# A nanobody against a Paracoccaceae DUF1801 protein

The nanobody covered one face of a short helix near the N terminus of its target, a DUF1801 domain-containing protein from a Paracoccaceae bacterium, along with the edge of a neighboring strand and loop. All structures and outcomes here were computed, with each verdict resting on a prediction model's interface score and none on an experiment.

Target sequence: MRKFADPNVEITFYEFPEPRRELLFDLRDTIYRVSEADKRIGDLSEELRWGDPSYITAQTNSGSTVRLGLFGKTKVALLFHCKTSLVEDFKQKYSNELKYSKNRAIVIDPLSVPPTEILENCIHASLTYKLRDS

Starting nanobody: QVQLQESGGGLVQAGGSLRLSCAASGRTSSITAIGWFRQAPGKEREFVAAVRWNSGRAYNADSVKGRFTISRDNAKNTVSLQMNSLKPEDTAVYYCAAMTYNRATGKYTSYWGQGTQVTVSS

Predicted structure:
């Protein structure tokens, strides 16, 4: 598991209730795996924004921020910036594979097997969002 | 700014107990949580326990659950870590850390104490 540099983020992760905490740790590892696989993304900044762990392309400015959070009483959200077209695009491409909330979140059940490769594609699309127009 | 001072470390036999204390001073109104972290020689720092400043809700790492209890002293701007059923693997330098939030800037910041040694002999 990737080491935490910011104790504010670390304590927030340990406050998440199980089984959602385990899924949120797995999603965190997935975000870093995606960024490490594509050098255009660079090193991510990890910080709290509005209380949520947030992953920012601060080194390269290659994309849009990805956030992690709770959704309702039992689920997890992988959140994307509302001004992007990302979730709308995901709904068209992955309508049967993913669950969504409005145009800002992929909603994931910690008790199901997540579609990891599809989630990697979605995270990658966000972290490279500003590269799609160049 | 926030200053932290740990106390209560020392040498104890396995199965024994210690109580660590963390006293906060300075701009304590910005504190949202205080946590304990520990670092054993040759290992990375690990989370032990935290308490939310206003609510008193506490959270523990799995490795210490049922053995360690973190609590806030309402009167003193202090946080205590009661450590029971101590094991040799609990031997480490224990650090308290204060998590702060600046409402005007939206920034989260942390402050660290200097650490206190806990040694558990078998």
């Amino acid at each position: 598991m990737r080491k935490f540099a910011d104790p504010n983020v670390e304590i927030t992760f340990y406050e998440f209730p199980e089984p959602r905490r385990e899924l949120l740790f797995d999603l965190r590892d997935t975000i870093y795996r995606v960024s490490e696989a594509d050098k255009r993304i660079g090193d991510l900044s990890e910080e709290l924004r509005w209380g949520d762990p947030s992953y920012i392309t601060a080194q390269t400015n290659s994309g849009s921020t990805v956030r992690l959070g709770l959704f309702g009483k039992t689920k997890v959200a992988l959140l994307f910036h509302c001004k992007t077209s990302l979730v709308e695009d995901f709904k068209q491409k992955y309508s049967n594979e993913l669950k969504y909330s409005k145009n800002r979140a992929i909603v994931i059940d910690p008790l199901s097997v997540p579609p990891t490769e599809i989630l990697e594609n979605c995270i990658h699309a966000s972290l490279t969002y500003k590269l799609r127009d160049s | 700014q926030v200053q932290l001072q740990e106390s209560g470390g020392g040498l104890v036999q396995a199965g024994g107990s210690l109580r660590l204390s963390c006293a906060a001073s300075g701009r304590t109104s910005s504190i949202t949580a205080i946590g304990w972290f520990r670092q054993a020689p040759g290992k990375e720092r690990e989370f032990v326990a935290a308490v939310r400043w206003n609510s008193g809700r506490a959270y523990n790492a799995d490795s210490v659950k049922g053995r360690f209890t973190i609590s806030r002293d309402n009167a003193k701007n202090t946080v205590s870590l009661q450590m029971n059923s101590l094991k040799p693997e609990d031997t480490a330098v224990y650090y308290c850390a204060a998590m702060t939030y600046n409402r005007a800037t939206g920034k989260y910041t942390s402050y660290w104490g200097q650490g206190t040694q806990v040694t558990v002999s078998s």

Residues are numbered sequentially along each chain, without an antibody numbering scheme. The target's helix presented P7, N8, E10, I11, T12, Y14 and E15, with D6 just before it, and its strand and loop ran from E47 to G51. Every replacement was made in the nanobody. Each step was built on, and compared with, the best design so far, called the reference.

## The nanobody's face against the helix

The first step was G35I in CDR1, where the glycine only grazed the target's I11. It was expected to reduce affinity sharply. The model could no longer place the nanobody with confidence, so there were no new contacts to read. Glycine has no side chain, and a branched isoleucine probably took up room that the helix needed.

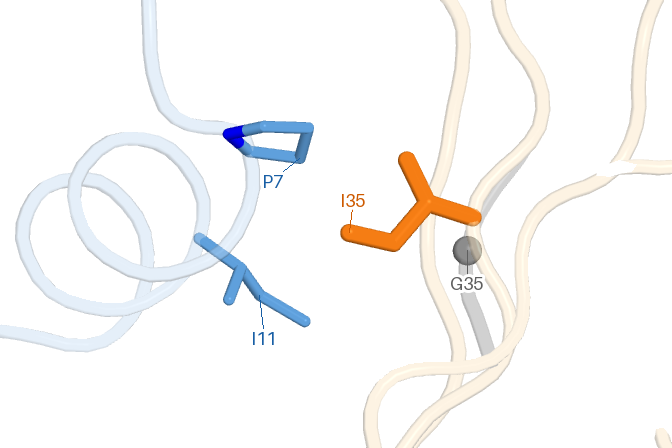
G35I near the target's P7 and I11, with the old side chain gray, the new one orange and target residues blue. The close-ups each come from a single predicted structure, whose polar contacts are dashed; some don't hold up in repeat predictions, and the text doesn't count them.

Next came T109D in CDR3, at a threonine whose backbone formed a hydrogen bond to the target's N8. This design was superior by the score and became the reference. Aspartate kept the same bond and added no contact, so the contacts did not explain the gain.

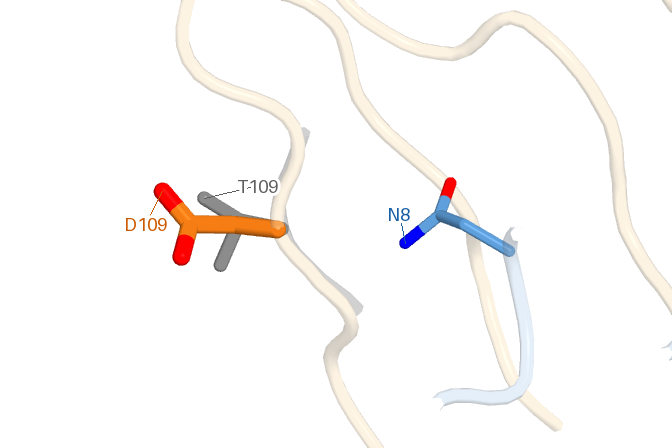
T109D beside the target's N8.

R52G+M99R+S110Q altered one CDR2 residue and two in CDR3. R52 had formed a salt bridge with the target's E15, M99 had lain against P7, N8 and I11, and S110 had touched P7. The score was essentially unchanged, and the reference stayed. G52 all but lost E15, while R99 formed its own salt bridge to that glutamate and a hydrogen bond to T12. Q110 still met P7. One arginine may have stood in for the other.

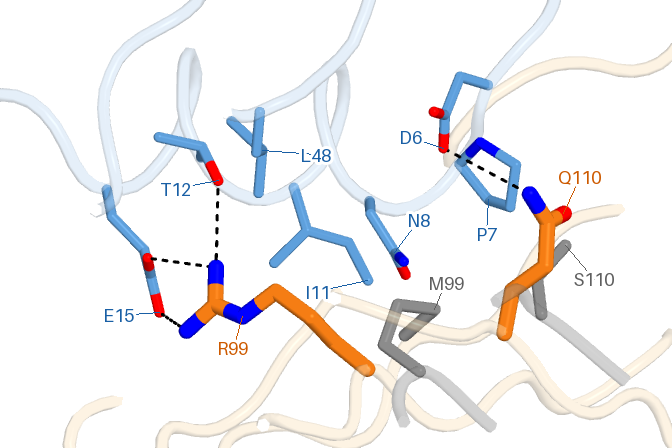
M99R and S110Q with the target's P7, N8, T12, E15 and nearby residues.

In A50V+S110N, the nanobody's CDR2 alanine had rested on the target's I11, and the serine on P7. The pair was inferior by the score. Both new residues kept those partners, but framework F37 lost the target's E10 and I11, and Y59 in CDR2 shifted from E15 to Y14. The larger valine may have nudged the helix out of position, although the asparagine could also have contributed.

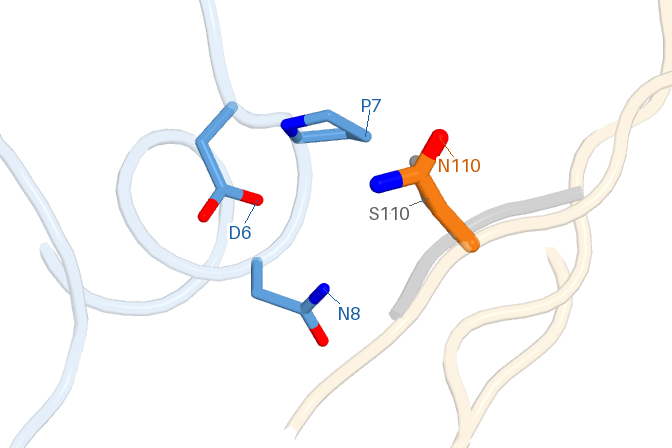
S110N near the target's D6, P7 and N8.

Y59N+S110E replaced the tyrosine lying against the target's E15 and the serine beside P7. Affinity was expected to fall. N59 reached Y14 and E15, but the nanobody's R52 fitted less closely against E15, and E110 brought a negative charge near the target's D6. Repulsion between the acids and the loss of the aromatic ring were both plausible causes.

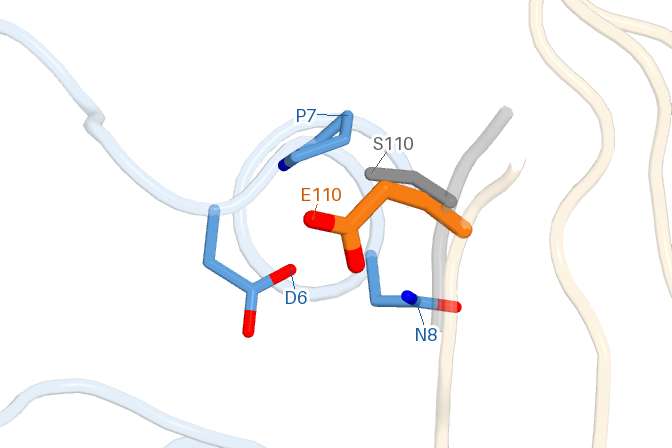
S110E with the target's D6, P7 and N8.

## CDR3 between the helix and the loop

T100A+Y108F changed a threonine that only brushed the target's N8 and a tyrosine that touched N8 and L48 while hydrogen bonding to the backbone of G51. The result was far inferior by the score. A100 remained marginal, and F108 kept the ring contacts but had no hydroxyl to offer G51. That missing bond was the likeliest cause, though the step did not isolate it.

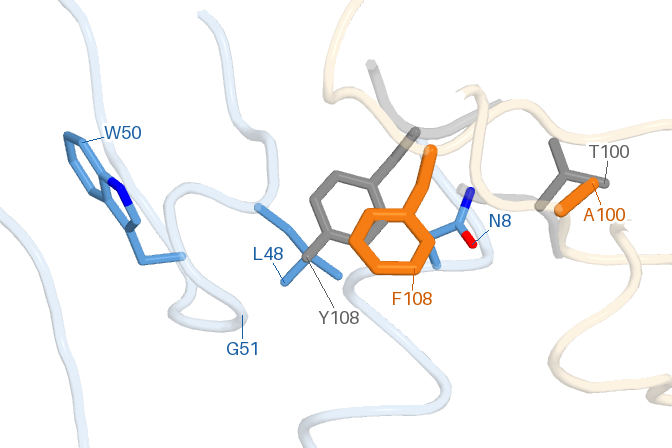
Y108F and T100A with the target's N8, L48, W50 and G51.

The following step was M99Q+K107R+S110I. The methionine had covered the target's P7, N8 and I11, the lysine had no lasting partner, and the serine met P7. Together the replacements were expected to enhance affinity, and all three joined D109 in the reference.

Q99 hydrogen bonded to the target's T12 and the backbone of N8 while staying against I11. I110 spanned P7 and N8, and R107 still had no lasting partner. The nanobody's A50 eased off I11, while Y59 gained contact with I11 and Y14 and a hydrogen bond to the I11 backbone. An amide beside polar groups and a hydrocarbon over proline both made chemical sense, but the credit could not be divided.

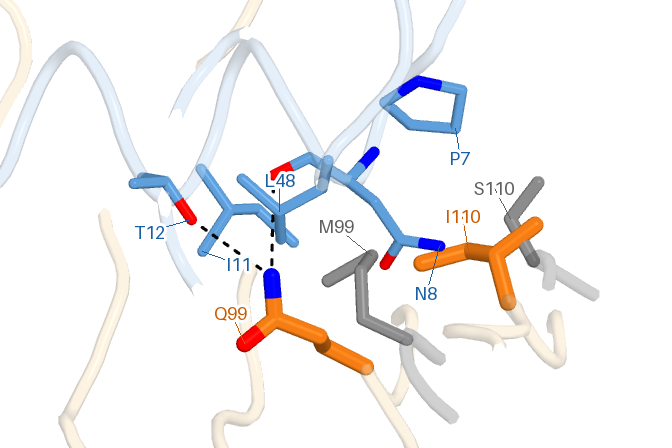
M99Q and S110I with the target's P7, N8, I11, T12 and L48.

D109S+I110D acted on the aspartate bonded through its backbone to the target's N8 and the isoleucine over P7 and N8. A large drop in affinity was predicted. S109 preserved the backbone bond, but D110 kept only P7 and sat close to the target's D6, and Y59 lost its hydrogen bond. As with E110, an acid at this position probably repelled D6. Giving up the favorable D109 may have added to the cost.

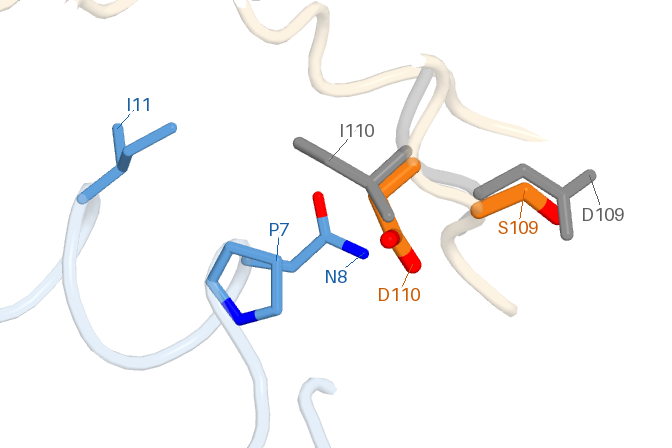
I110D and D109S with the target's P7, N8 and I11.

Q99M+Y101L+I110A replaced the glutamine bonded to the target's N8 and T12, a CDR3 tyrosine at the fringe of W50, and the isoleucine covering P7 and N8. By the score, it was inferior. M99 regained P7 but made neither hydrogen bond, L101 found no stable partner, and A110 reached only P7. Y59 also let go of I11 and Y14. The smaller side chain at 110 may have loosened the fit, though any of the three could have mattered.

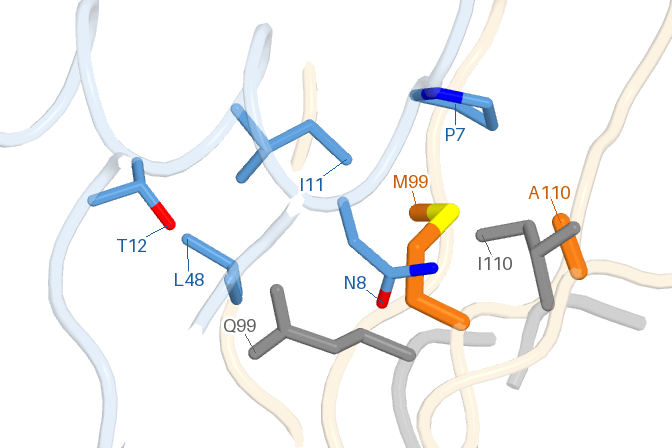
Q99M and I110A with the target's P7, N8, I11, T12 and L48.

## Around the target's I11, Y14 and E15

Y59K, made alone, removed the ring that lay along the target's I11, Y14 and E15 and the hydroxyl bonded to the I11 backbone. It was expected to reduce affinity. Lysine still touched Y14 and E15 but formed no salt bridge with the glutamate. The nanobody's F47 and Q99 lost I11, and F37 lost E10. The rigid tyrosine had probably helped seat the whole helix.

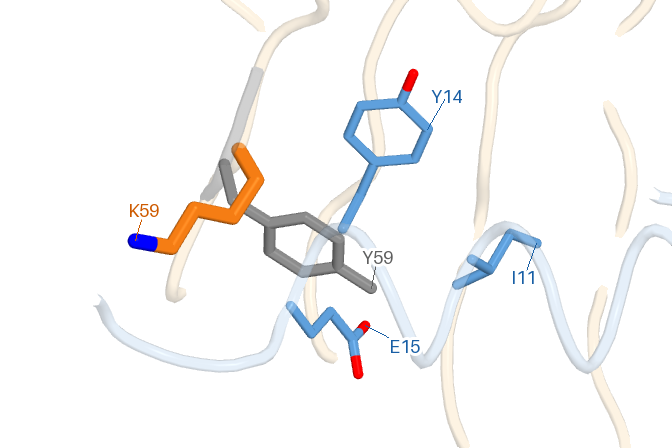
Y59K with the target's I11, Y14 and E15.

A50V+Y59F paired a change to that same tyrosine with one to the nanobody's A50, by then only just in reach of the target's I11. This design was inferior to the reference by the score. V50 pressed on I11, while F59 lacked the hydrogen bond and retained only E15. Q99 lost I11 and T12 and traded its bond to the N8 backbone for another to that residue. Crowding by valine, the absent hydroxyl or both may have shifted the helix.

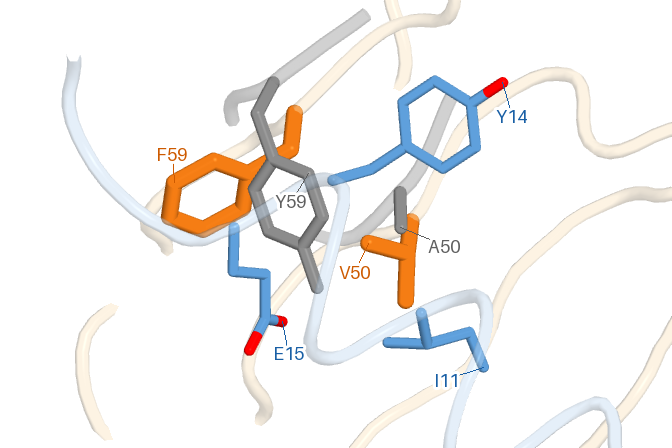
Y59F and A50V with the target's I11, Y14 and E15.

Q99L exchanged only the glutamine that touched the target's I11 and bonded to N8 and T12. Predicted affinity fell steeply. Leucine contacted P7, N8 and I11 without hydrogen bonds, and Y59 came away from I11. Methionine had touched the same residues in the starting design, so lost polarity may have been only part of the problem. Leucine's branched shape probably also fitted poorly.

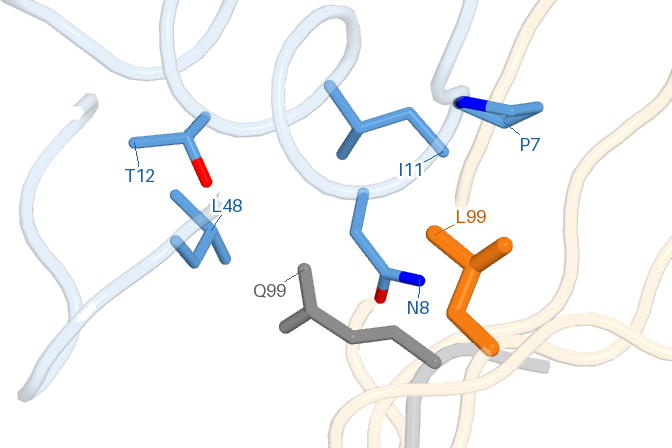
Q99L with the target's P7, N8, I11, T12 and L48.

In R57P+Y59I+I110V, the CDR2 arginine had skimmed the target's E15, the tyrosine had spanned I11 to E15, and the isoleucine had covered P7 and N8. The combination was expected to reduce affinity. P57 made no persistent contact, I59 lost I11, and V110 lost N8. Q99 again slipped from I11 and T12. Shorter side chains at both ends of the helix likely weakened the grip, and proline may have strained CDR2.

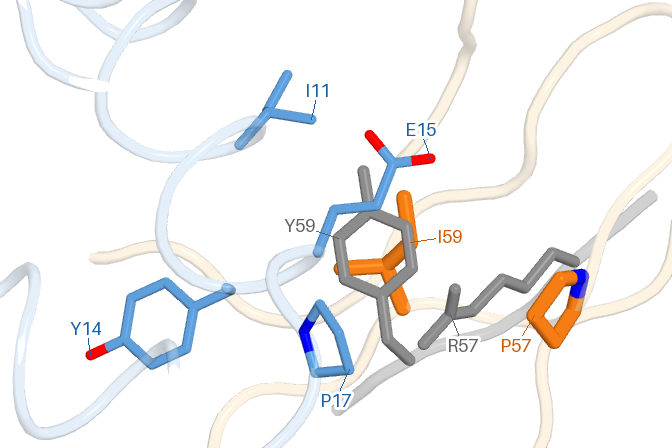
Y59I and R57P with the target's I11, Y14, E15 and P17.

## The target's W50 and the interface rim

Q99M+Y101V replaced the glutamine bonded to the target's N8 and T12 and the tyrosine bordering W50. Expected affinity stayed about level, and the reference was retained. M99 touched N8 and I11 without hydrogen bonds, V101 had no lasting contact, and the nanobody's Y108 gained W50. Either the glutamine's bonds were dispensable or the new tryptophan contact offset their loss. This also suggested that methionine alone did not explain the drop with Q99M+Y101L+I110A.

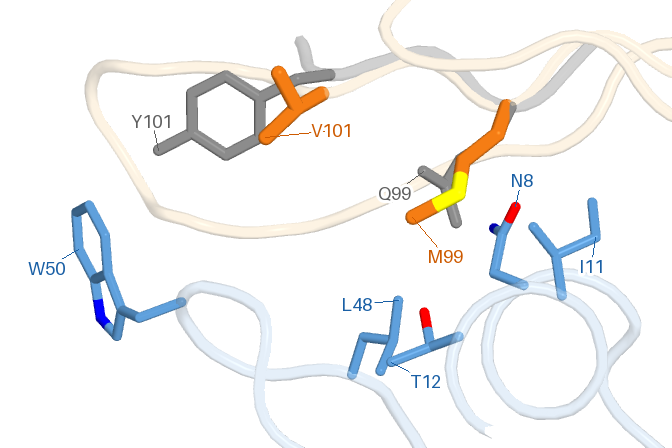
Q99M and Y101V with the target's N8, I11, T12, L48 and W50.

T100V+Y101L involved a threonine with no stable target contact and, again, the tyrosine at the edge of the target's W50. The pair was superior by the score and was carried into the reference. V100 stayed clear of the target, while both L101 and Y108 settled against W50. Y59 kept its hydrogen bond but otherwise drew back from I11. Nonpolar cover for the tryptophan plausibly helped. Because L101 had missed W50 in the earlier triple replacement, its fit seemed to depend on its neighbors, perhaps including V100.

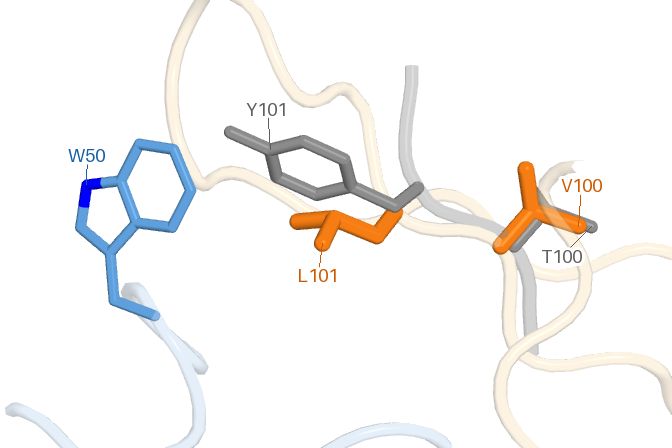
Y101L and T100V beside the target's W50.

R57S shortened the arginine that had only glancing contact with the target's E15. The design was inferior by the score. Serine made no persistent contact, and Y59 lost its hydrogen bond to the I11 backbone. The arginine may have steadied that tyrosine or attracted the glutamate from a distance.

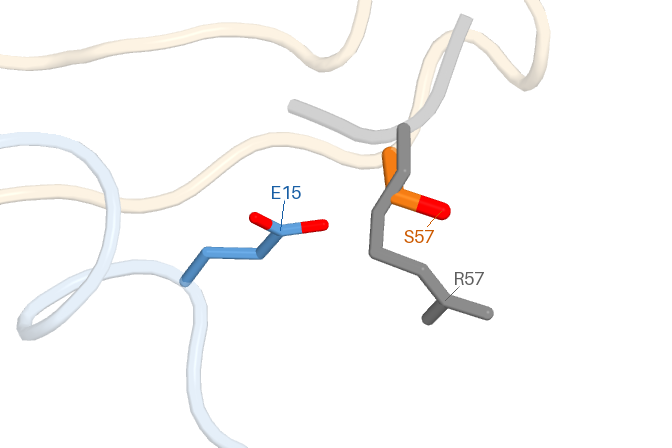
R57S near the target's E15.

## The whole interface

The best design carried M99Q+T100V+Y101L+K107R+T109D+S110I, all in CDR3. It was far superior to the start by the score, and its interface was predicted with confidence.

Final nanobody: QVQLQESGGGLVQAGGSLRLSCAASGRTSSITAIGWFRQAPGKEREFVAAVRWNSGRAYNADSVKGRFTISRDNAKNTVSLQMNSLKPEDTAVYYCAAQVLNRATGRYDIYWGQGTQVTVSS

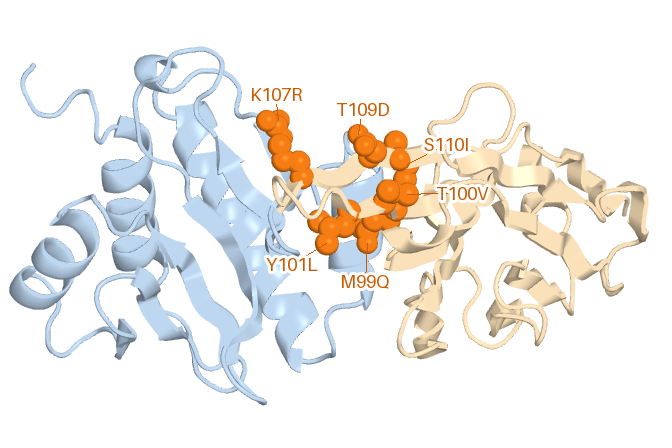
The final complex, with the target pale blue, the nanobody pale orange and side chains that differ from the start as orange spheres.

In this model, the nanobody's F37, F47 and W112 formed an aromatic bed for the target's P7, E10, I11 and Y14. Salt bridges joined the nanobody's E44, R45, R52 and R107 to the target's K3, E10, E15 and E47, respectively, although R107 also lay near the like-charged R49. The nanobody's G106 bonded backbone to backbone with the target's W50.

The predictions favored tyrosines at nanobody positions 59 and 108, each offering a ring for contact and a hydroxyl for the target's backbone, at I11 and G51 respectively. Position 99 suited an unbranched side chain, with glutamine able to bond to N8 and T12. The best design placed isoleucine 110 over P7 and N8 and leucine 101, alongside valine 100, against W50. Aspartate at 109 and arginine at 57 were also favored, for less clear reasons.

The predictions argued against bulk at position 35 and leucine at 99. With less certainty, since these came only in combinations, they also argued against valine at 50 and against an acid at 110, next to the target's D6.